# Side-chain changes in a minibinder for ribosomal protein eS24

The target is small ribosomal subunit protein eS24 from Nitrososphaerota.

Target sequence: MNIEVKRDWMNKLLNRRELDLIISYESSTPRRDDVRKLIAEKYGVEVERVIVEKLESMFGTLKAKAHVHIYDTVEDAKRIERRHILRRHGLLEEVGKAG

Starting minibinder: SEEFRRLVKEMNKQLNETQEIVKNLEEDQEVKDFLNDVKYLVEMADNFQYIGENGLADEEDLEDLKFFVALAFKAKRKAKELVAKKLAQ

This is the structural model for those sequences.
């Protein structure tokens, strides 16, 4: 699996790093967790600070597009990210709110 | 609570004003990227409104809402800076 960073910028409003990626793979579609681990390793950060907001395979190719957020802390990610994204990353405890 | 509902209203007000500030620059790529962030904040405001209207808000939700209200004010300030930047080019 090869990752190309197409855009990399700091989002000063939401206080997170934004990455647009093109991922080339050989056989199996990349999983969100695989992308998380590779980005965490590439940027020298804890995996929990890396959120894969979007991962879409490009039909008829061996490429995928991804959008990734890197936060300063996992607490920032939990506060700012959408709940369904947090759930997919195992960062949202399965709790129904009262009522 | 009334505080929660007032804060949601304030958040929405700031985000609406933010969108109006950059309205005439919507074709600029930097403005497009910024507006995606604003749209996300609008979605968060909608979620807070739902929580407040249905009696589901707790103290943690209130603290998160305060944080997002501050972000909405920051977004408006950034919108003004972005317009000034584009006019100077």
């Amino acid at each position: 699996m090869n990752i190309e960073v197409k855009r990399d910028w700091m989002n000063k409003l939401l206080n997170r790093r934004e990455l647009d990626l093109i991922i080339s793979y050989e056989s199996s579609t990349p999983r969100r967790d695989d992308v998380r681990k590779l980005i965490a390793e590439k940027y020298g950060v804890e995996v929990e600070r890396v959120i894969v907001e979007k991962l879409e395979s490009m039909f008829g190719t061996l490429k995928a597009k991804a959008h990734v957020h890197i936060y300063d802390t996992v607490e920032d990610a939990k506060r700012i990210e959408r709940r369904h994204i947090l759930r997919r990353h195992g960062l949202l405890e399965e709790v129904g709110k009262a009522g | 609570s009334e505080e929660f509902r007032r804060l949601v209203k304030e958040m929405n007000k700031q985000l609406n004003e933010t969108q109006e500030i950059v309205k005439n620059l919507e074709e600029d790529q930097e403005v497009k990227d910024f507006l995606n962030d604003v749209k996300y904040l609008v979605e968060m405001a909608d979620n807070f409104q739902y929580i407040g209207e249905n009696g589901l808000a707790d103290e943690e939700d209130l603290e998160d809402l305060k944080f997002f209200v501050a972000l909405a004010f920051k977004a408006k300030r950034k919108a003004k800076e972005l317009v000034a930047k584009k006019l100077a080019q």

Nothing here is measured in a lab: the structures and the effect of every change are computed predictions.

## Helix 2 and the loop that follows

The first design makes the change D37T in binder helix 2, and predicted binding is stronger. The aspartate hydrogen-bonds to target N11 and rests against L14, but it also lies near the target's negatively charged E18. Threonine keeps the hydrogen bond and touches both L13 and L14. Relief of charge repulsion and a better match to the leucines probably explain the gain, although contacts also shift elsewhere. D37T is carried forward.

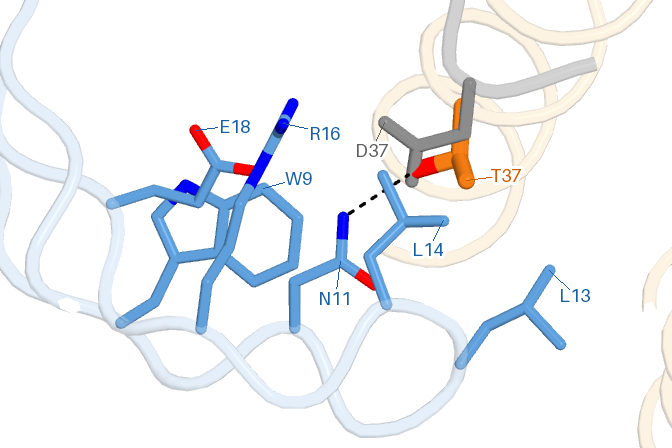
D37T, with the old side chain in gray, the new one in orange, and target residues including N11, L13, L14 and E18 in blue. Throughout, dashed lines are the polar contacts of just the one model drawn; the description keeps to bonds found in a majority of the models.

With L35K/D58T added, the modelled interface improves greatly. Position 35, in helix 2, has no lasting contact with the target as either residue. In the binder's loop, position 58 trades a salt bridge to target K97 for packing against G96 and a hydrogen bond to its backbone. Because the changes arrive together, neither can take the credit, and both are kept.

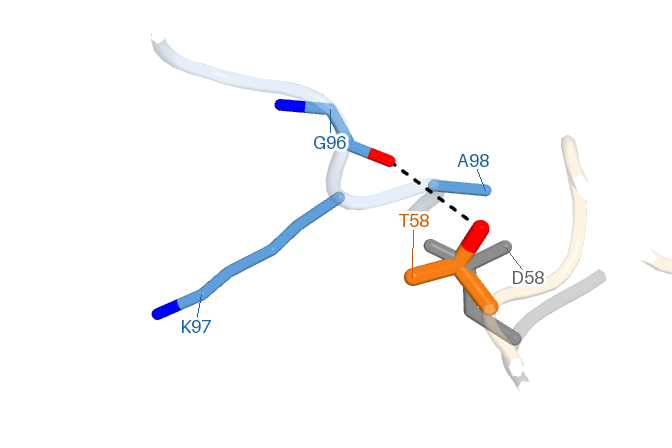
D58T beside target G96, K97 and A98.

L41I, in helix 2, leaves predicted binding about level with the best design so far. Leucine only grazes target L13 and L14, whereas isoleucine settles against both, and binder L71 also comes to rest on L13. The extra contact brings no evident benefit, so L41 stays.

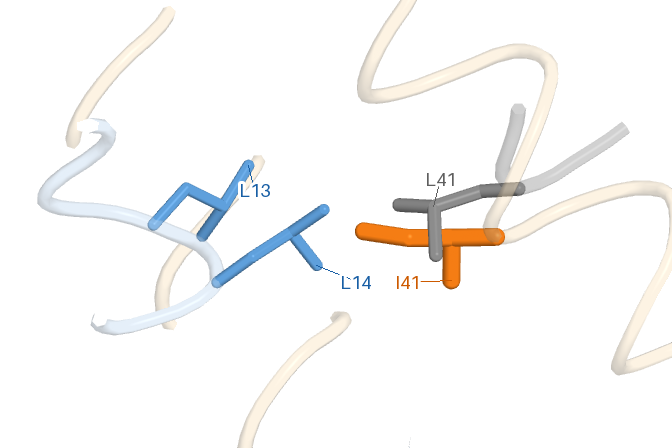
L41I with target L13 and L14.

## Helix 3 and the target's strand

E59Q, in binder helix 3, makes no real difference to the modelled interface. Neither glutamate nor glutamine engages the target steadily, which would explain why removing the charge matters so little. The change is not kept.

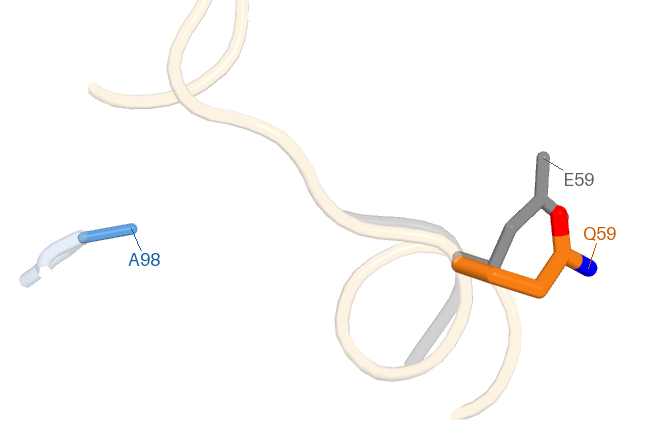
E59Q, shown with target A98.

Back in helix 2, D33W makes predicted binding much weaker. The aspartate faces a target strand, forming a salt bridge with R7 and leaning on W9. Tryptophan lies against both residues but cannot pair with the arginine's charge. Its large ring seems a poor substitute for that ion pair, and D33 stays.

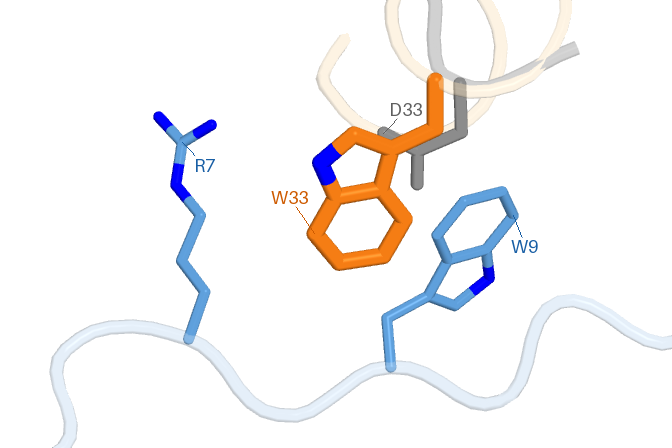
D33W next to target R7 and W9.

The next design combines E59V/L71F in helix 3, and the modelled interface deteriorates. Position 59 still has no settled partner. L71 only brushes target L13, L14 and I80, while phenylalanine sits against I80, and binder F67 loses its own contact with that residue. The rings may be competing for space, but this design cannot separate its two changes. Both are dropped.

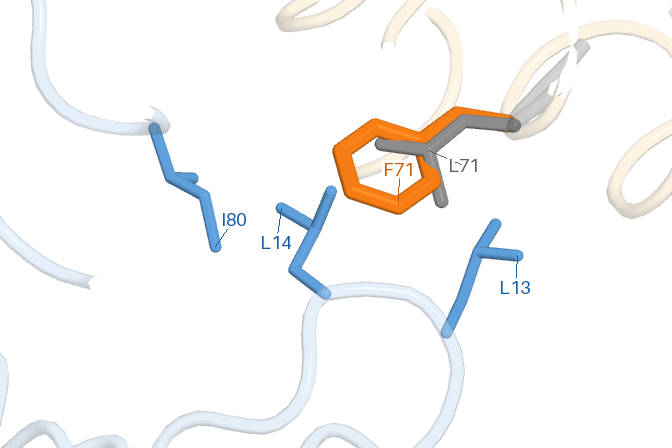
L71F among target L13, L14 and I80.

For D33Y/E59K, predicted binding is far weaker. Tyrosine lies against target R7 and W9 and adds a hydrogen bond to D20, but the salt bridge to R7 is gone. Lysine at binder position 59, like the glutamate before it, finds no steady contact. The resemblance to D33W points toward position 33, though an effect of the charge reversal at 59 cannot be excluded. Neither change is kept.

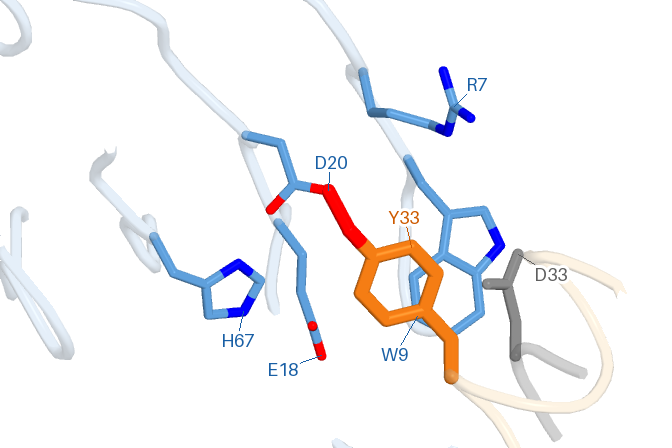
D33Y with target residues including R7, W9 and D20.

When L71F is made alone, the modelled interface deteriorates. The ring lies against target L14 and I80, where leucine makes only glancing contact, and binder Y40 also touches L14. This change is therefore harmful without any help from E59V. A rigid, bulky ring may be awkward to fit between the proteins, although the contacts themselves reveal no clear penalty. L71 stays.

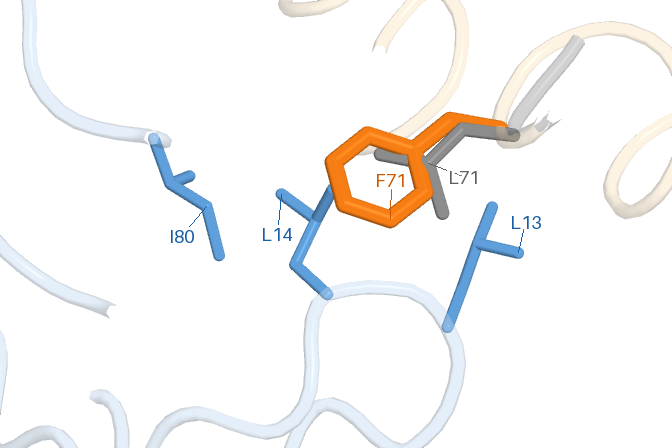
L71F as a single change, with target L13, L14 and I80.

E60S, early in helix 3, leaves predicted binding essentially unchanged. Glutamate just reaches target G96, and the shorter serine has no regular partner. So marginal a contact appears to contribute little, and the best design so far keeps E60.

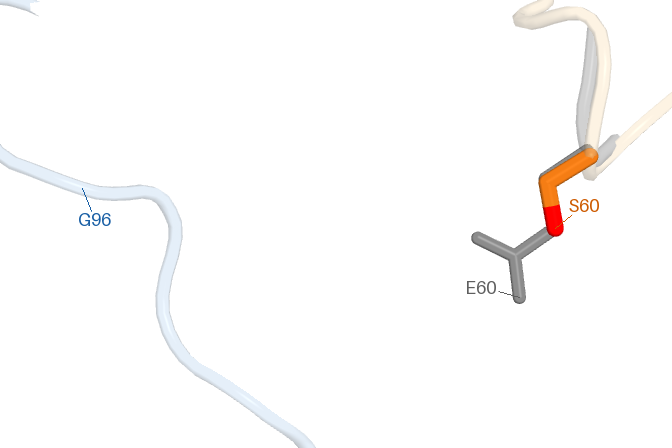
E60S, shown with target G96.

## Around the target's L13 and I80

Farther along helix 3, K78L gives stronger predicted binding. Lysine already touches target L13, and leucine lies against both L13 and K12 in the same loop. A nonpolar side chain suits a neighbouring leucine and the hydrocarbon stem of a lysine, and removing a positive charge near K12 may help too. Binder L41 also closes onto L13. K78L joins D37T and L35K/D58T in the best design so far.

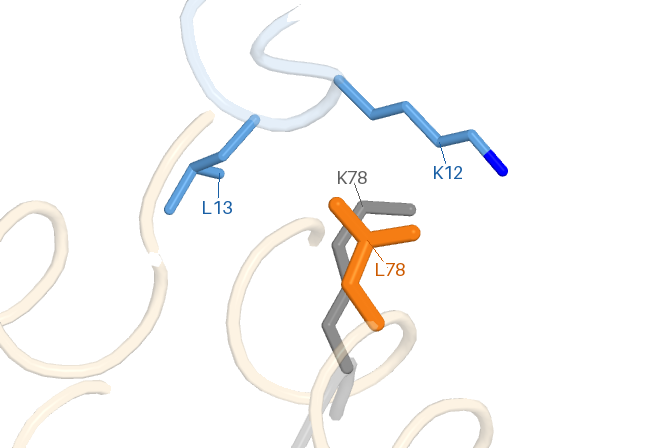
K78L beside target K12 and L13.

With D33M/F67M, which alters helices 2 and 3 together, the modelled interface deteriorates sharply. Methionine at 33 still touches target W9 but gives up the salt bridge to R7. At 67, phenylalanine spans R79 and I80 on a target helix, whereas methionine reaches only R79. Either loss could contribute, and both changes are discarded. Still, every design that replaces D33 loses the same ion pair and fares much worse.

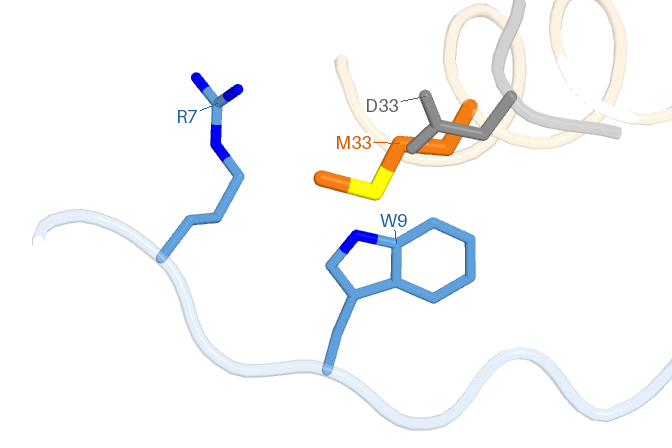
D33M with target R7 and W9.

After Q29E, in helix 2, predicted binding is about the same. Glutamine rests against target R7, and glutamate turns that contact into a salt bridge. Perhaps another acid adds little because binder D33 already pairs with this arginine. Q29 is retained.

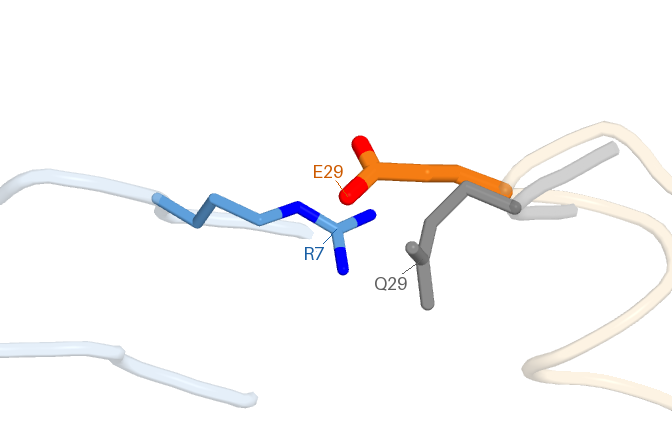
Q29E next to target R7.

Y40S, also in helix 2, weakens predicted binding. Tyrosine lies against target I80 and R82 and hydrogen-bonds to their backbone. The much shorter serine maintains none of this. Packing and hydrogen bonding disappear together, so this design does not show which matters more. The change is not kept.

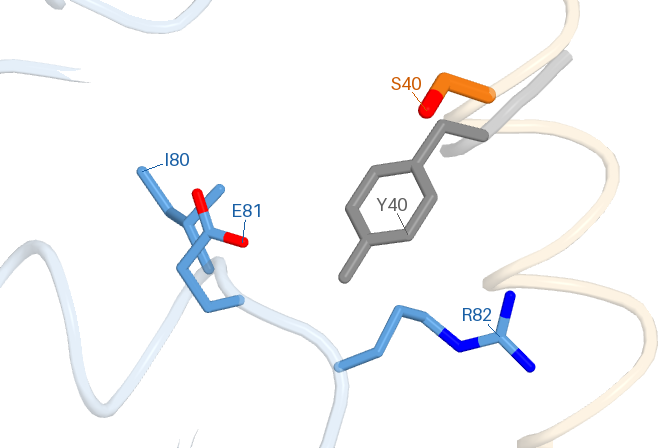
Y40S with target I80, E81 and R82.

## The binder's loops and the helix faces

L25F/T58D changes two loop positions in the binder, and the modelled interface holds about steady. Neither residue at 25 makes lasting contact with the target. Aspartate at 58 restores the salt bridge to target K97, while threonine shows no steady contact in this comparison, so its earlier hold on G96 looks unreliable. This hints that the large gain from L35K/D58T owes more to L35K, but L25F clouds the comparison, and no target contact explains such an effect. L25 and T58 stay.

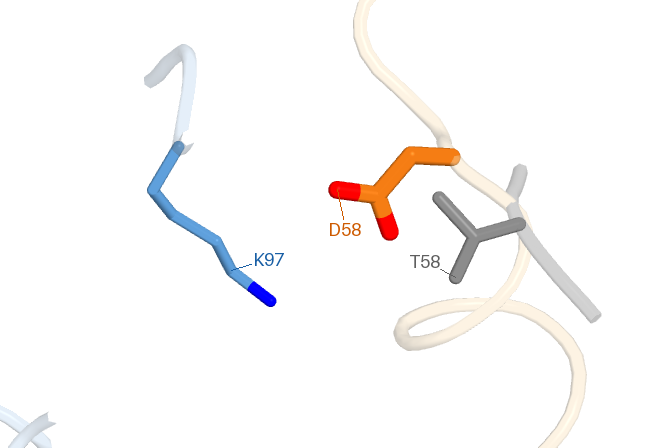
T58D beside target K97.

With L78E in helix 3, predicted binding is weaker. Glutamate still touches target L13 but loses leucine's contact with K12, and it forms no salt bridge to that lysine despite the opposite charge. Leucine thus outperforms both a basic and an acidic residue here, which suggests that this spot rewards nonpolar surface. L78 stays.

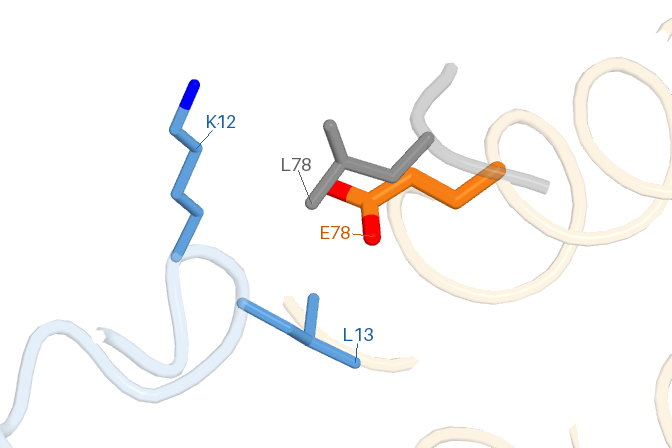
L78E with target K12 and L13.

Y40F removes the hydroxyl from the ring in helix 2, and the modelled interface improves. The hydrogen bonds to the target backbone go, but phenylalanine remains against I80 and R82 and also touches L14. Taken with Y40S, this suggests that the ring supplies the useful contact, while the hydroxyl may cost more to strip of water than its bonds repay. The L14 contact is unlikely to be the whole explanation, since tyrosine makes it in several weaker designs. Y40F is kept.

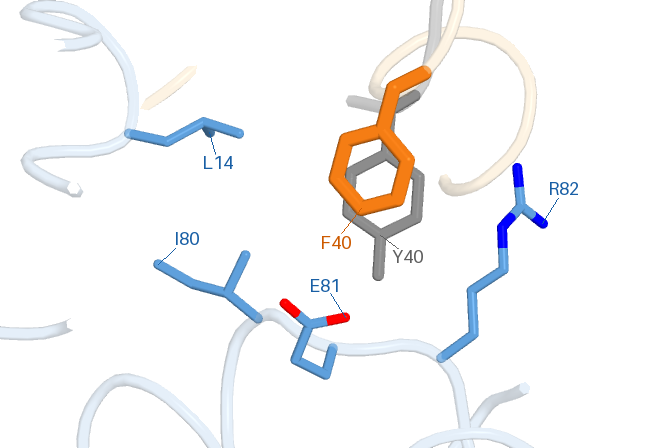
Y40F among target L14, I80, E81 and R82.

## The whole interface

The best design overall carries L35K/D37T/Y40F/D58T/K78L. Its predicted binding is much stronger than that of the starting design, and its interface is modelled with confidence.

Final sequence: SEEFRRLVKEMNKQLNETQEIVKNLEEDQEVKDFKNTVKFLVEMADNFQYIGENGLATEEDLEDLKFFVALAFKAKRLAKELVAKKLAQ

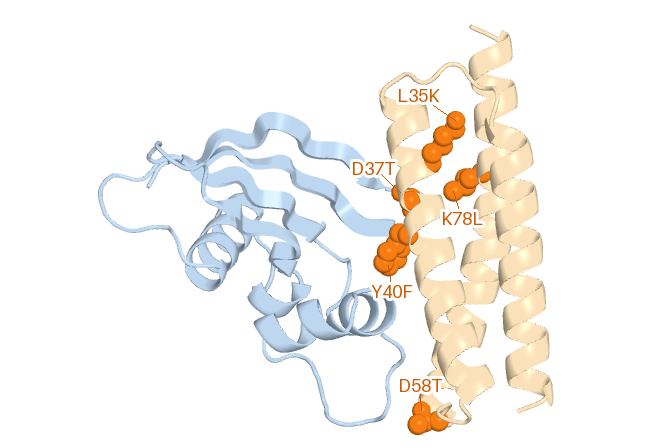
The whole final complex, with the target in pale blue, the binder in pale orange, and the side chains that differ from the start as orange spheres.

The predictions favor a binder whose helices 2 and 3 cover the target's nonpolar L13, L14 and I80 while offering acids to the arginines around them. On helix 2, that means aspartate at 33 to pair with target R7, a small neutral threonine at 37 to hydrogen-bond with N11 beside the leucines, and phenylalanine at 40 to span L14, I80 and R82. On helix 3, it means leucine at 78 against target K12 and L13.

Other contacts support the final model without having been tested singly. Binder F67 and F68 cover target R79 and I80, binder E43 and D64 pair with target R82 and R79 respectively, and binder K74 and A75 meet the target's L13 loop. Binder K35 and T58 are favored as a pair, for reasons the contacts leave unclear.

The predictions argue against trading the binder's acid at 33 for a bulky neutral residue, shrinking the ring at 40 to serine, enlarging L71 to phenylalanine, or placing an acid at 37 or a charge at 78. They are largely indifferent to the single changes tried at 29, 41, 59 and 60, even where those add packing or a salt bridge.